The site on this DUF721 domain-containing protein from a Cytophagales bacterium posed a problem of shape matching. Its largely helical surface was rich in aliphatic and aromatic side chains, which a binder had to cover while accommodating nearby charges and exposed backbone. The starting design, a 70-residue minibinder of three helices, met it mainly with helices 1 and 2. All structures and all gains, losses and ties described here were computed, not measured.

Target sequence: MAFGRNSKPTYRKSVAVTAGDAIAELLKLYQLEGKFNETFVVANWEKIMGKTISSRTEKIFFKDKLMFLKLSSSPLKKDMMLSKQTIIDLINKEAGAKVVEDVVFL

Starting binder: SNMSEIIEELLIKILIIFKQLKKLDEDKEEIIKAFVKSVKENKDDPEAVVTILKSFVDFLEDIREKEKKQ

Each mutant was built on the running best, and replacements always refer to binder residues.

## Mutant 1

Following I14→V/E29→L, the complex showed essentially unchanged predicted binding. V14 in helix 1 packed against target I23, which I14 had only grazed. L29 in helix 2 added contact with target V15 and T18 but gave up the glutamate's hydrogen bond to the target A19 backbone, and binder K33 lost its bond to the target V17 backbone. New packing may have offset lost polar contacts. Neither replacement was kept.

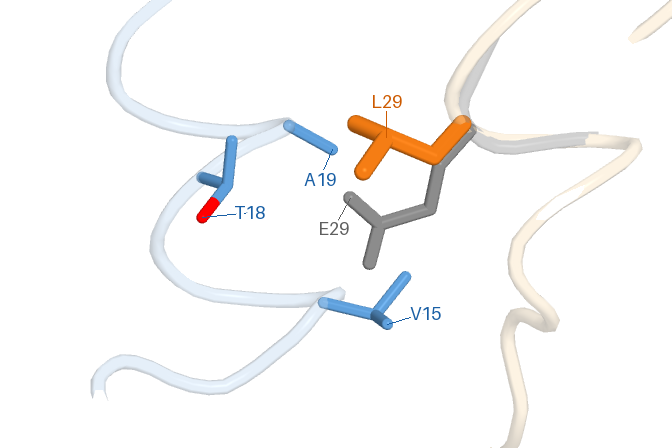
E29→L near target V15, T18 and A19, with the old binder laid onto the new pose, the old side chain gray, the new one orange and target residues blue. Here and below, any dashes link polar atoms that lie close in one sampled model; some don't hold up in repeat predictions, and the text doesn't count them.

## Mutant 2

With I12→F, predicted affinity increased relative to the running best. I12 in helix 1 had scarcely reached target K35, whereas phenylalanine packed against target F36 and T39. The larger ring probably covered nonpolar surface beyond the reach of isoleucine. This mutant became the running best.

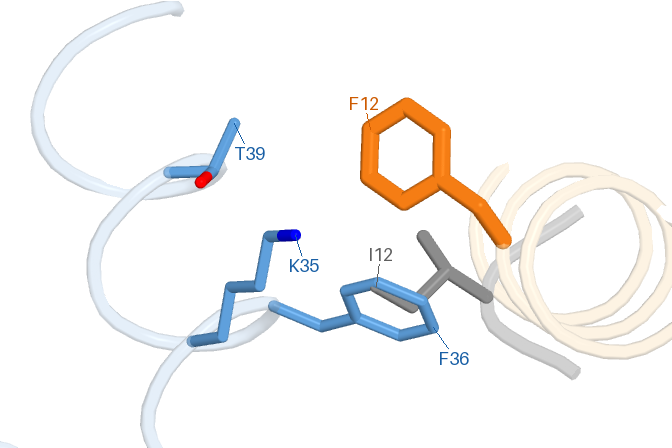
I12→F with target K35, F36 and T39.

## Mutant 3

By the model's reckoning, F18→M/E29→L/V39→W was a far weaker binder, and it was discarded. No reliable complex was predicted. Binder F18 had covered target A19, G20 and I23, and binder V39 had rested on target L26 and Y30. Because L29 had been tolerated in mutant 1, the lost ring at 18 or the added bulk at 39 seemed the likelier cause.

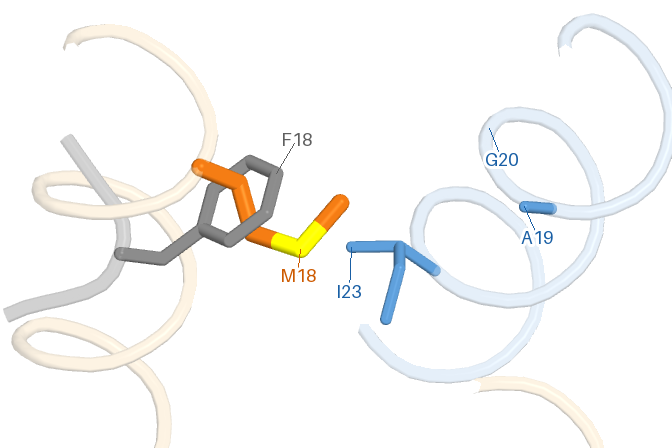
F18→M with target A19, G20 and I23.

## Mutant 4

Predicted affinity following L11→H/F12→N turned out much lower, and the pair was rejected. The binding mode became uncertain. In helix 1, L11 had lain against target L26, Y30 and L32, and F12 against target F36 and T39. Adjacent polar side chains were presumably too costly to bury on this hydrophobic surface.

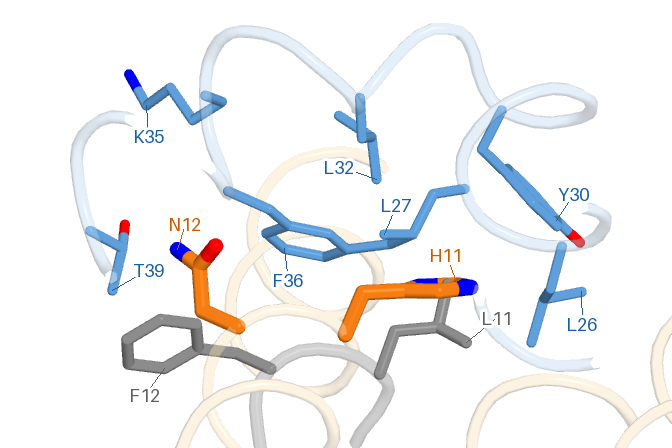
L11→H/F12→N with target L26, Y30, L32, F36 and T39.

## Mutant 5

The computed verdict on L15→M/K43→V was a gain in affinity. L15 in helix 1 had contacted target L27 and F36; the longer, unbranched methionine also reached target I23 and A24. In a binder loop, K43 had packed on target L29, while valine made only glancing contact. Binder F12 gained target L27 and binder I14 gained target I23, although binder E29 lost its hydrogen bond. The contacts pointed toward methionine without isolating it, and both replacements were carried forward.

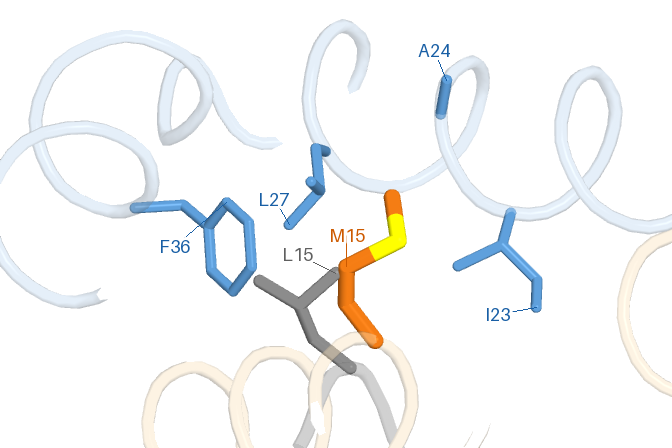
L15→M with target I23, A24, L27 and F36.

## Mutant 6

Following I7→S/E29→I, the complex showed impaired predicted binding. I7, early in helix 1, had packed on target Y30, but serine made no lasting contact, and binder E8 lost its packing on target K35. I29 added target V15 to its contact with A19, apparently too little to compensate. The running best stood.

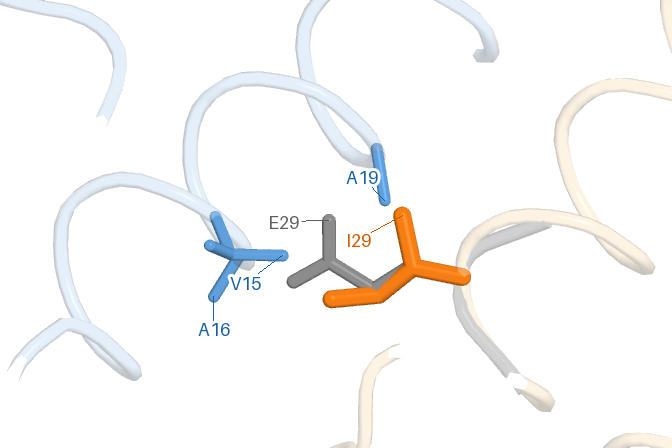
E29→I near target V15, A16 and A19, with the old binder laid onto the new pose.

## Mutant 7

With V39→P/K40→E, predicted affinity fell sharply, and the mutant was dropped. The model could not place it with confidence. Binder V39 had packed on target L26, and binder K40 had formed a salt bridge with target E25. Proline could have distorted helix 2, and glutamate would have set like charges together; either might have sufficed.

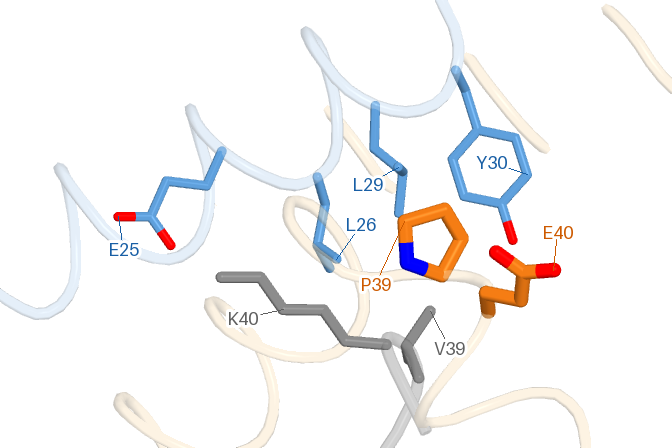
V39→P/K40→E near target E25, L26, L29 and Y30, with the mutant laid onto the earlier design's pose.

## Mutant 8

The model judged V36→W/V39→F a much weaker binder, and it was set aside. No dependable pose emerged. Both helix 2 valines had touched target L26, with V36 also meeting target A22 and I23. Large rings probably could not fit where the helices approached so closely.

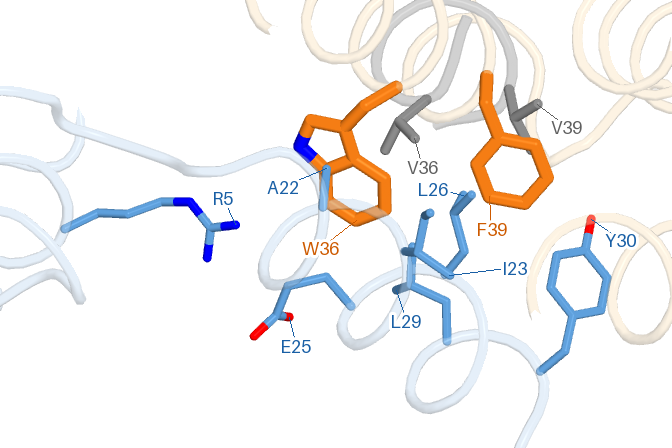
V36→W/V39→F with target A22, I23, L26 and Y30.

## Mutant 9

Predicted affinity following F18→Y/V36→A turned out higher. Tyrosine preserved the ring's packing on target A19, G20 and I23 and added a hydrogen bond to the G20 backbone, which is accessible because glycine lacks a side chain. Alanine retained target A22 and L26 but lost I23. The new bond was a plausible source of the gain, though the smaller residue at 36 may also have eased the fit. Both entered the running best.

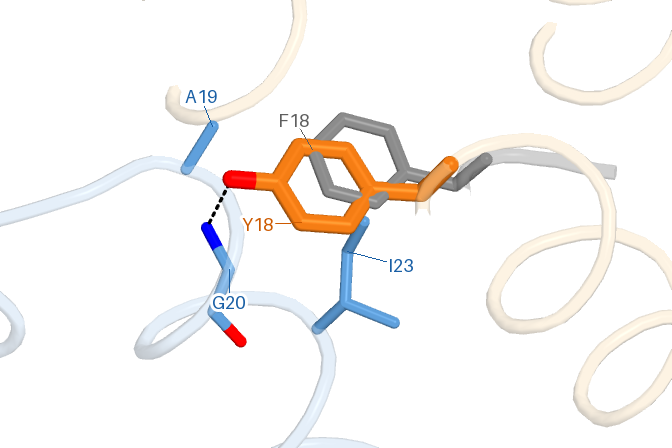
F18→Y with target A19, G20 and I23.

## Mutant 10

For Y18→D/K33→I, the estimate was a loss in affinity. Aspartate touched only target I23, giving up the tyrosine's packing on A19 and G20 and its hydrogen bond. I33 in helix 2 packed on target V17 and T18 but could not replace the lysine's bond to the V17 backbone. Binder M15 also lost target A24. Weaker anchoring at this end of the site was the likely cause, and neither replacement was retained.

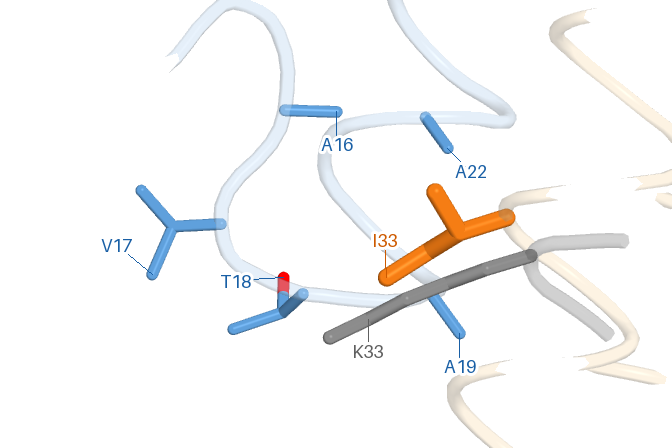
K33→I with target V17, T18 and A19.

## Mutant 11

Following Y18→E/I32→M/F56→W, predicted binding was severely impaired. Like aspartate, glutamate kept only target I23. M32 in helix 2 held target A19 but lost I23, while W56 in helix 3 added target L26. Binder I16 and K19 lost target F36, and binder M15 lost target A24. An acid again seemed a poor substitute for the ring, though blame could not be apportioned. The running best was unchanged.

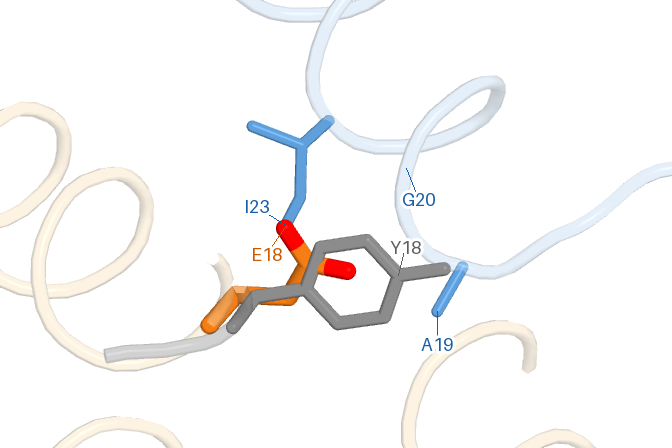
Y18→E with target A19, G20 and I23.

## Mutant 12

With I16→N/K28→Q/E67→Q, predicted affinity rose above that of the running best. N16 in helix 1 packed on target F36, as isoleucine had. Binder positions 28 (helix 2) and 67 (helix 3) made no persistent target contact before or after. The contacts did not explain the gain. All three replacements were carried forward.

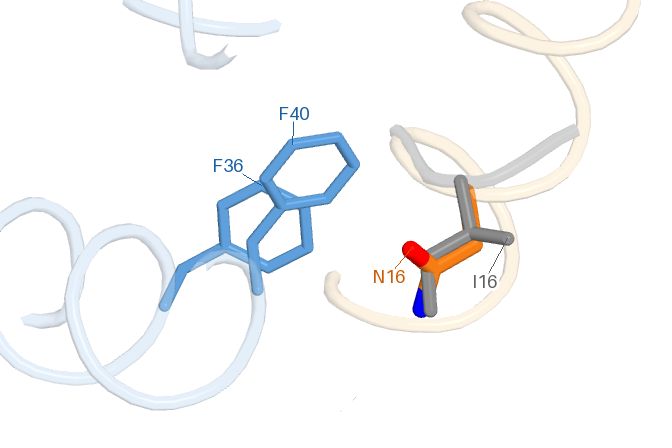
I16→N with target F36 and F40.

## Mutant 13

By the model's reckoning, M3→K/K19→R was a weaker binder. Binder position 3 had no stable target contact in either form. Further along helix 1, arginine kept the lysine's packing on target F36 and hydrogen bond to the target A95 backbone, but lost target F40. The slimmer lysine may have fitted these rings better. The mutant was not adopted.

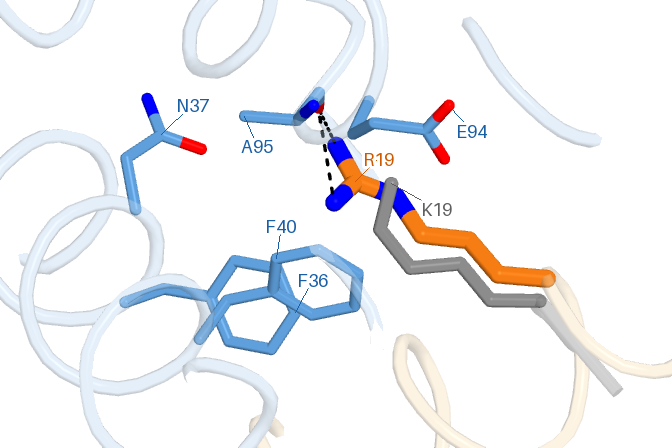
K19→R with target F36, F40 and A95.

## Mutant 14

Predicted affinity following F12→W/Y18→F turned out far lower. In the running best, binder F12 lay among target L27, L32, K35 and F36; tryptophan lost both leucines and touched T39. F18 kept its packing but lacked the bond to target G20, and binder M15 lost target I23 and A24. Since F18 had served in earlier designs, an oversized ring at 12 was a reasonable but unproven suspect. Both replacements were rejected.

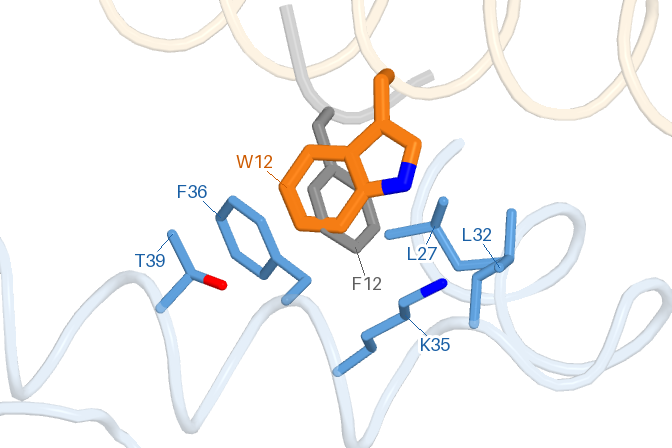
F12→W with target L27, L32, K35, F36 and T39.

## Mutant 15

The computed verdict on M15→I was a large loss in affinity. Isoleucine kept target I23 and F36 but missed A24 and L27, and binder K19 lost target F40 and its bond to A95. The shorter, β-branched side chain apparently could not span the same surface. Methionine stayed.

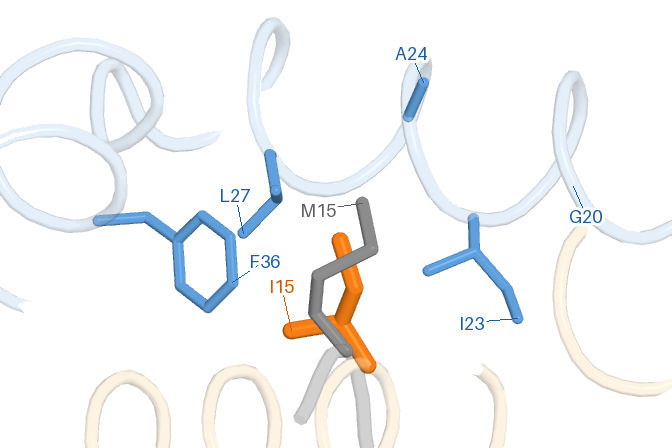
M15→I with target I23, A24, L27 and F36.

## Mutant 16

Following M15→L, predicted binding was greatly impaired. Leucine likewise missed target A24 and L27. Binder L11 picked up target L27, but binder F12 lost it, and binder K19 lost its bond to target A95. Although leucine had occupied this position at the start, the fit now seemed to depend on methionine's reach and flexibility. M15 was retained.

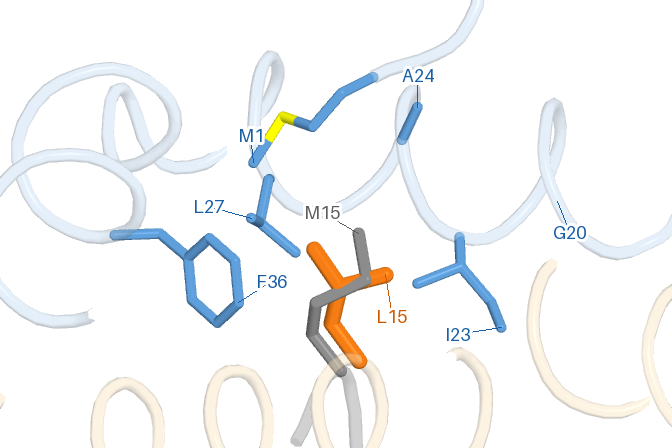
M15→L with target I23, A24, L27 and F36.

## Final design and site preferences

Mutant 12 was the best design overall, with a confidently modelled interface and far stronger predicted binding than the start. It carried I12→F/L15→M/I16→N/F18→Y/K28→Q/V36→A/K43→V/E67→Q.

Final binder: SNMSEIIEELLFKIMNIYKQLKKLDEDQEEIIKAFAKSVKENVDDPEAVVTILKSFVDFLEDIREKQKKQ

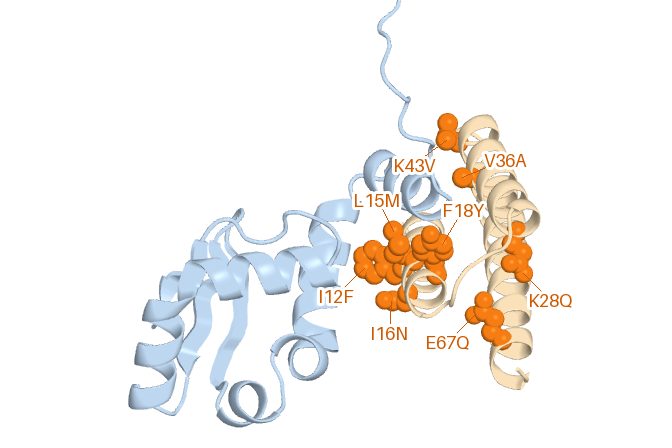
The final complex, with the target pale blue, the binder pale orange and side chains that differ from the start as orange spheres.

The predictions favored a closely fitted hydrophobic face on binder helix 1: aliphatic I7 and L11 against target Y30, phenylalanine at 12 beside target F36, methionine at 15 spanning target I23, A24, L27 and F36, and tyrosine at 18 over target G20. Only positions 12 and 15 were tested singly. Helix 2 was best served by compact residues at 36 and 39 against target L26, while binder I32 and F56 covered target I23. Around this core, the preferred design paired binder E8 and K40 with target K35 and E25, and bonded binder K19, E29 and K33 to the target backbone.

The predictions argued against branched aliphatic residues at binder position 15. Less certainly, because these were changed in combination, they disfavored polar residues at 7, 11 and 12, tryptophan at 12, acids at 18 and 40, arginine at 19, large rings at 36 and 39, and proline within helix 2.